Target, phosphoribosyl-AMP cyclohydrolase from Tractidigestivibacter sp.: MSHSDAQYTYSGERPSPVSLPDARIRFDERGLVPVVVQQSGTGEVLMVAWSNREALERTIRTRTSWFWSRSRKEFWNKGATSGNVQQVRHVLVDCDADAIVYVVDSPGPACHTGHRSCFFREVPLA

Starting nanobody (both chains are numbered sequentially): QVQLQESGGGLVQPGGSLRLSCAASGLTSSIKATGWFRQAPGKEREFVAMINRKGSYTDYADSVKGRFTISRDNGKNTVYLQMDSLKPEDTAVYYCAAYLDGDKGVSNPSNYNSWGQGTQVTVSS

Modelled complex:
Amino acid sequence: MSHSDAQYTYSGERPSPVSLPDARIRFDERGLVPVVVQQSGTGEVLMVAWSNREALERTIRTRTSWFWSRSRKEFWNKGATSGNVQQVRHVLVDCDADAIVYVVDSPGPACHTGHRSCFFREVPLA
Amino acid sequence: QVQLQESGGGLVQPGGSLRLSCAASGLTSSIKATGWFRQAPGKEREFVAMINRKGSYTDYADSVKGRFTISRDNGKNTVYLQMDSLKPEDTAVYYCAAYLDGDKGVSNPSNYNSWGQGTQVTVSS
Repeated sequence: MSHSDAQYTYSGERPSPVSLPDARIRFDERGLVPVVVQQSGTGEVLMVAWSNREALERTIRTRTSWFWSRSRKEFWNKGATSGNVQQVRHVLVDCDADAIVYVVDSPGPACHTGHRSCFFREVPLA
Repeated sequence: QVQLQESGGGLVQPGGSLRLSCAASGLTSSIKATGWFRQAPGKEREFVAMINRKGSYTDYADSVKGRFTISRDNGKNTVYLQMDSLKPEDTAVYYCAAYLDGDKGVSNPSNYNSWGQGTQVTVSS
């Protein structure tokens, strides 16, 4: 069986390839783009964080998830101290190029609360 | 309280090697990661390498990748920095530091809570 990480769209469609420069990522006025982190295979949304250009470049180069902390004005690598580093399998860019998905293999909890996903609370619908 | 003591610095010729040690004492169970930083005269303290408590994750400054190796001996609360292929630009005071908080940048010296006194490394012919 080939390693079909290429079948990582949830519709079964293969994303169109684009180089990072040609993607023309639209960073906001603070130089940031939102990043959704999604578990490979299940599609579970694990967390949302922010990236600047250099953090995005580090992610692509290292295949680990790098972010920019707005409050601390610093780069950070999710899981660096715990050892639960997110292994990035794909980097997806939305149609307007103003949001990014990291499709990852996450070996442990993505949330500081110990939950697998930071999205563990639900607001009921009416 | 965490106390850190560096050792192993000295004078070495270009191309040579040194091994630095960082011995931790006190509340060593609170250490989540150990980092090495260096400061040359007139420059800001810069990140060199880090290793997490488990030894399962390391990171290096681009300038030292492939030449420096960080490791730890969990039984002795000691972290090592093996420095190979040393260059004159590696000349600096080297500091080890303990990181006690989680989920902050590991290359930012402001995030490290305890620091050693430093050990001088001089690379010259």

All structures and effects on binding described here were computed, not measured.

## Mutant 1

N52D/Y99I was predicted to impair binding severely. Asn52 in CDR2 and Tyr99 in CDR3 had both packed against the target's loop residue Thr81, and the mutant had no reliable pose. Either the new charge or the lost aromatic ring could have been responsible.

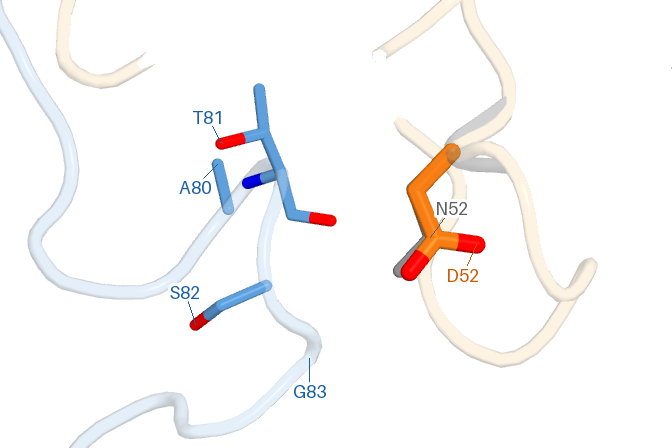
N52D overlaid on the earlier pose near target Ala80 to Gly83, with the old side chain gray, the new one orange and target residues blue. In every panel, a dashed line is a polar contact in that particular model; only those that persist from model to model count as bonds in the text.

## Mutant 2

N52D/D59I underperformed badly in silico and could not be placed with confidence. In CDR2, Asp59 had only grazed the target's Trp66. The recurrence of Asp52 suggested that a carboxylate was unwelcome beside target Thr81.

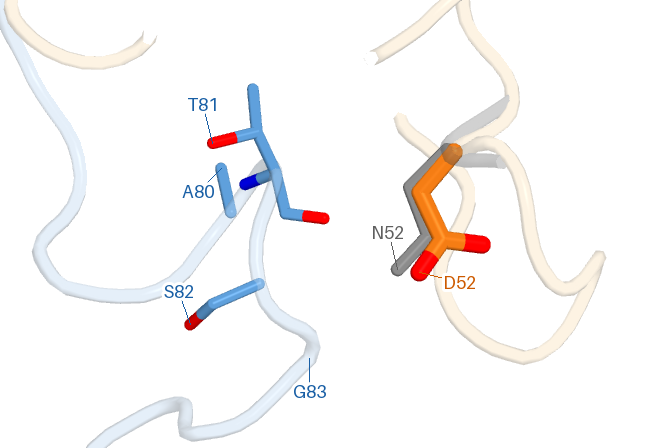
N52D on the earlier pose, beside target Ala80 to Gly83.

## Mutant 3

With D103N, predicted affinity decreased. Asp103 in CDR3 had formed a salt bridge with the target's Lys78, which a neutral amide cannot do. The charge may have helped in this design, though the mutant's pose was too uncertain to tell.

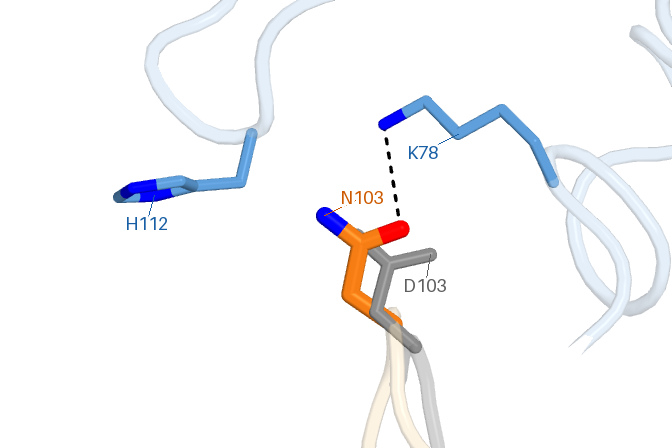
D103N with target Lys78 and His112.

## Mutant 4

S56T/D59I/L100E was predicted to improve binding greatly and became the best design so far. Ile59 packed against the target's Trp66 and Asn77, where aspartate had made little contact, and binder Met50 gained packing on target Ala80. Thr56 in CDR2, like the serine before it, only brushed target Gly83, while position 100 in CDR3 still made no lasting contact.

A hydrophobic side chain against the tryptophan was the likeliest benefit, although it was not tested alone. The gain came despite the loss of binder Asp103's salt bridge.

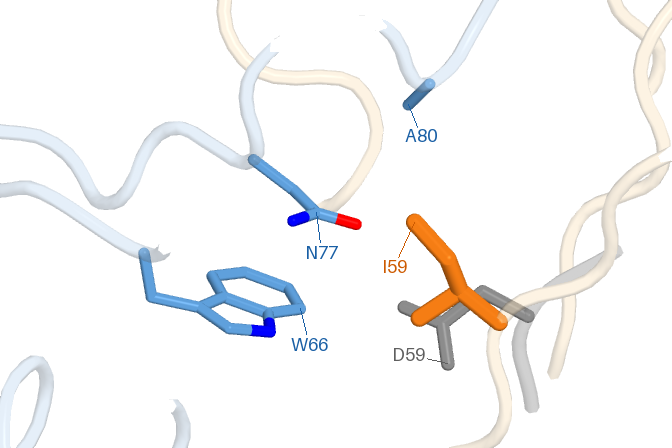
D59I with target Trp66, Asn77 and Ala80.

## Mutant 5

N52D/D103N sharply decreased predicted affinity and left the pose unresolved. In the best design so far, binder Asn52 packed on target Thr81 and hydrogen-bonded to its backbone, while binder Asp103 bonded through its own backbone to target Arg72. Aspartate lacks asparagine's side-chain hydrogen-bond donor, which may have mattered at position 52.

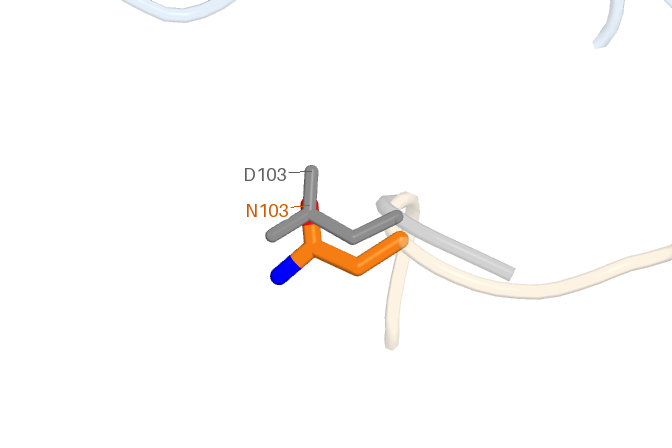
D103N on the earlier pose, with no target residue close enough to draw.

## Mutant 6

N52D/N113D fell far short of the best design so far in silico, with no dependable pose. Asn113 in CDR3 had made no steady contact, so suspicion again fell on the disturbance of binder Asn52's bond to target Thr81.

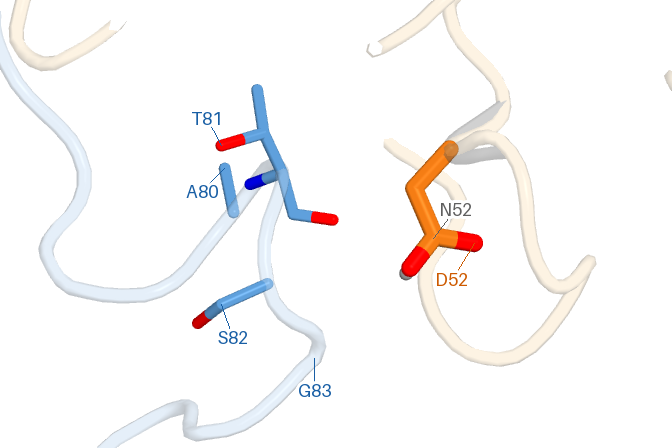
N52D superposed on the earlier pose near target Ala80 to Gly83.

## Mutant 7

Y57R/D103V/G105R was predicted to impair binding heavily. Tyr57 in CDR2 had hydrogen-bonded to the target's Asn77 and packed on Asn77, Ala80 and Val85. In CDR3, the backbones of Asp103 and Gly105 had bonded to target Arg72 and Glu74, respectively. No credible pose emerged, perhaps because arginine replaced a flat ring poorly or crowded the glycine's site.

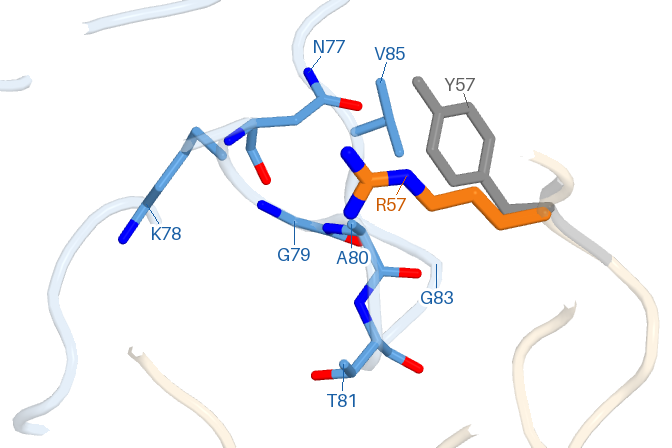
Y57R on the earlier pose, among target residues including Asn77, Ala80 and Val85.

## Mutant 8

For Y99R/D103I, predicted affinity dropped steeply and the binder's placement was uncertain. The substitutions removed binder Tyr99's ring from target Thr81 and put a branched hydrophobic residue where the binder's backbone had met target Arg72. Their effects could not be separated.

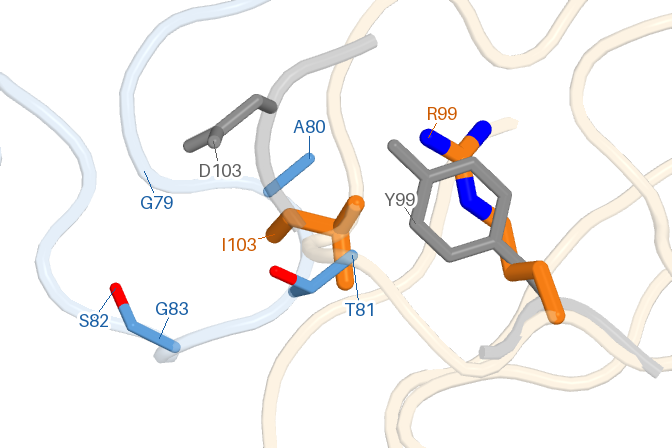
Y99R/D103I overlaid on the earlier pose beside target Gly79 to Gly83.

## Mutant 9

K32N/N52G/K54R underperformed by a wide margin in silico. The pose shifted, and binder Gly52 kept only a faint touch on target Thr81. Asn32 in CDR1 packed on target Ser82, whereas lysine had grazed Thr81. Arg54 in CDR2 replaced a glancing contact with hydrogen bonds to target Asn84 and the backbone of Ser82 and Gly83. Binder Ala33 and Arg53 also engaged this loop.

However, binder Tyr57 lost target Asn77, and binder Met50 lost target Ala80. The new loop contacts apparently could not compensate for the original ones.

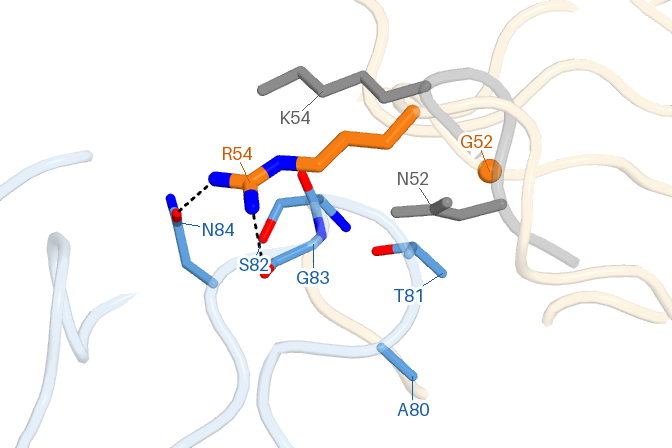
N52G/K54R with target Ala80 to Asn84.

## Mutant 10

Y57I/G105L caused a large decrease in predicted affinity, and no pose was convincing. Isoleucine could not reproduce binder Tyr57's hydrogen bond to target Asn77, and leucine added bulk where the binder's backbone had bonded to target Glu74. Either could have disrupted the fit.

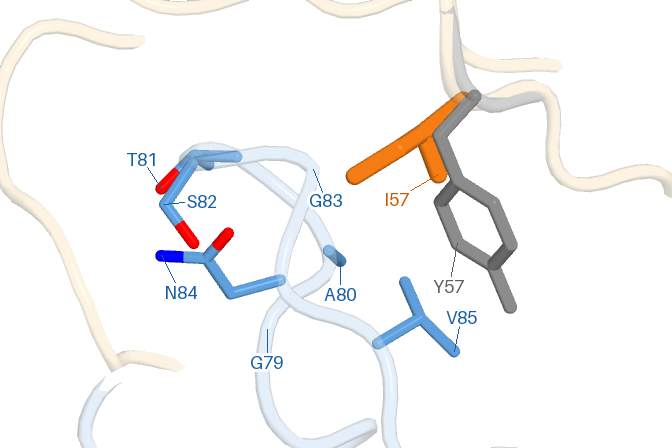
Y57I on the earlier pose near target Gly79 to Val85.

## Mutant 11

A33W/I59P/G105L was predicted to impair binding markedly, with no trustworthy pose. Ala33 in CDR1 had lightly touched target Thr81, and binder Ile59 had packed on target Trp66 and Asn77. Tryptophan and leucine may have been too large for their sites, while proline could have distorted CDR2.

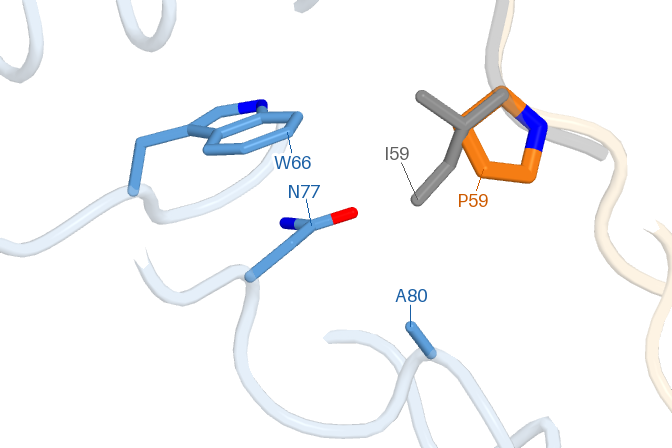
I59P laid onto the earlier pose beside target Trp66, Asn77 and Ala80.

## Mutant 12

S107L outperformed the best design so far in silico and was carried forward. Ser107 in CDR3 had made no persistent contact, whereas leucine packed on the target's strand residue Trp66. This single substitution supported the inference that covering the tryptophan with nonpolar side chains was favorable.

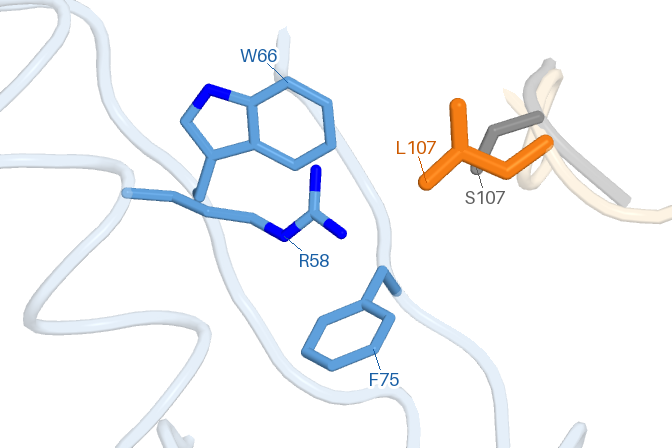
S107L with target Arg58, Trp66 and Phe75.

## Mutant 13

Predicted affinity decreased greatly with Y57S/G105N, and the complex could not be modelled confidently. Binder Tyr57 had by now hydrogen-bonded to target Thr64 as well as Asn77, besides packing on Asn77, Ala80 and Val85. Serine was probably too short to do the same, and asparagine may have disturbed binder Gly105's backbone bond to target Glu74.

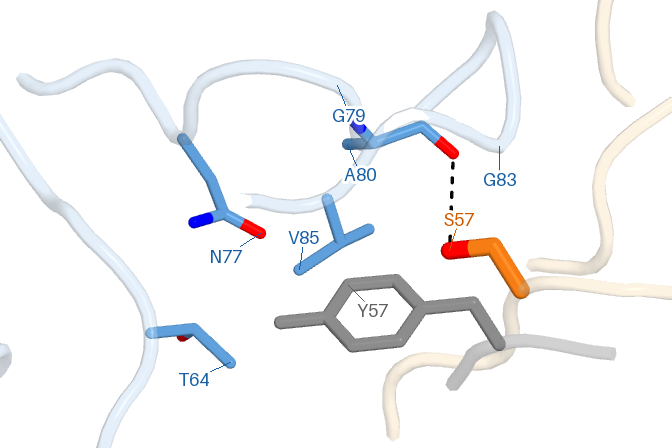
Y57S with target residues including Thr64, Asn77, Ala80 and Val85.

## Mutant 14

N108H was predicted to impair binding. Asn108 in CDR3 had hydrogen-bonded to the target's Glu74, which histidine scarcely contacted. The compact amide seemed better shaped than the ring to donate to this carboxylate.

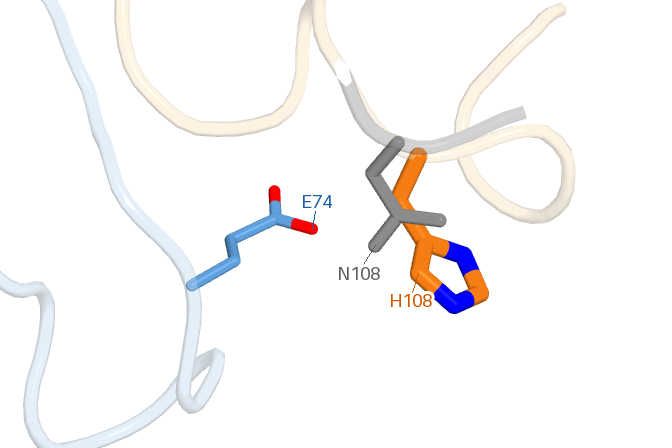
N108H with target Glu74.

## Mutant 15

Y57M underperformed in silico. Methionine kept the packing on target Ala80 but lost tyrosine's contacts with target Thr64, Asn77 and Val85. Binder Asp103 regained its salt bridge to target Lys78 and bonded to target Thr81 and Ser82, without making up the deficit. This isolated substitution suggested that position 57 benefited from both a broad ring and a hydroxyl.

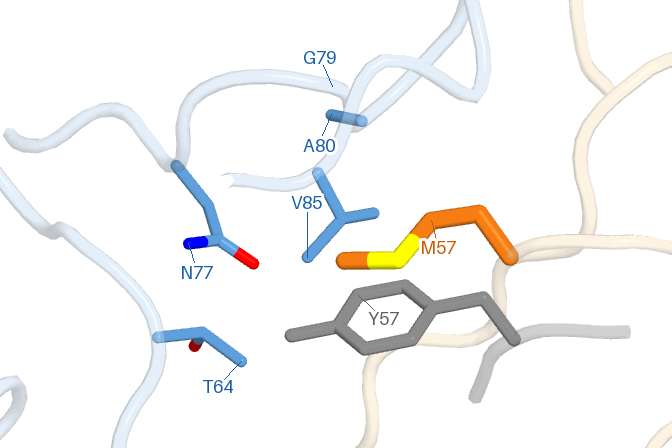
Y57M with target Thr64, Asn77, Gly79, Ala80 and Val85.

## Mutant 16

K104G/G105A increased predicted affinity, and both substitutions were kept. Lys104 in CDR3 had packed against the target's Arg72, whereas glycine formed a backbone-to-backbone hydrogen bond with target Asn77. Ala105 packed on target Glu74 in place of glycine's backbone bond, and binder Lys32 gained packing on target Thr81.

Removing a positive charge beside arginine may have helped, as may the flexibility of Gly104, but neither substitution was tested alone. Position 105 evidently accommodated a methyl group in this setting.

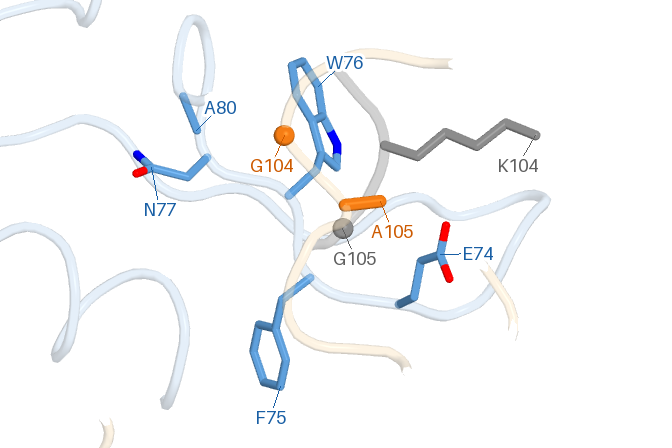
K104G/G105A, with the old binder laid onto the new pose, near target Glu74 to Asn77 and Ala80.

## What the predictions favor

The best design overall was mutant 16, which carried S56T/D59I/L100E/K104G/G105A/S107L. It far outperformed the starting nanobody in silico and had a confidently predicted interface.

Final sequence: QVQLQESGGGLVQPGGSLRLSCAASGLTSSIKATGWFRQAPGKEREFVAMINRKGTYTIYADSVKGRFTISRDNGKNTVYLQMDSLKPEDTAVYYCAAYEDGDGAVLNPSNYNSWGQGTQVTVSS

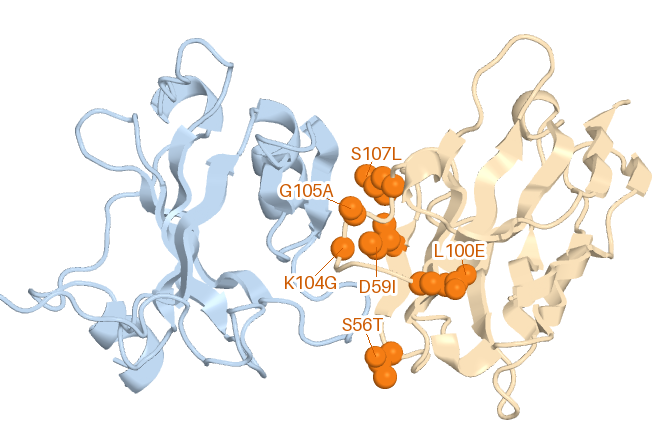
The final complex, with the target pale blue, the binder pale orange and side chains that differ from the start as orange spheres.

The predictions favored hydrophobic side chains over the target's Trp66. Binder Ile59 and Leu107 supplied them, with Leu107 also reaching target Phe75 in the final design. Tyrosine suited binder position 57, where it spanned target Thr64, Asn77, Ala80 and Val85.

Around target Thr81, the predictions favored keeping binder Asn52 as a neutral hydrogen-bonding residue and Tyr99 for packing, though neither was changed alone. Target Glu74 was served by the amides of binder Asn108 and Asn111, and small residues at binder positions 104 and 105 let CDR3 lie against the target's Glu74 to Asn77 strand. Binder Asp103 was worth retaining, although its salt bridge proved dispensable in the models.

The clearest things to avoid were methionine at binder position 57 and histidine at 108. Aspartate at 52, other replacements for Tyr57 and anything larger than alanine at 105 also consistently accompanied steep predicted losses, but only in combination with other substitutions.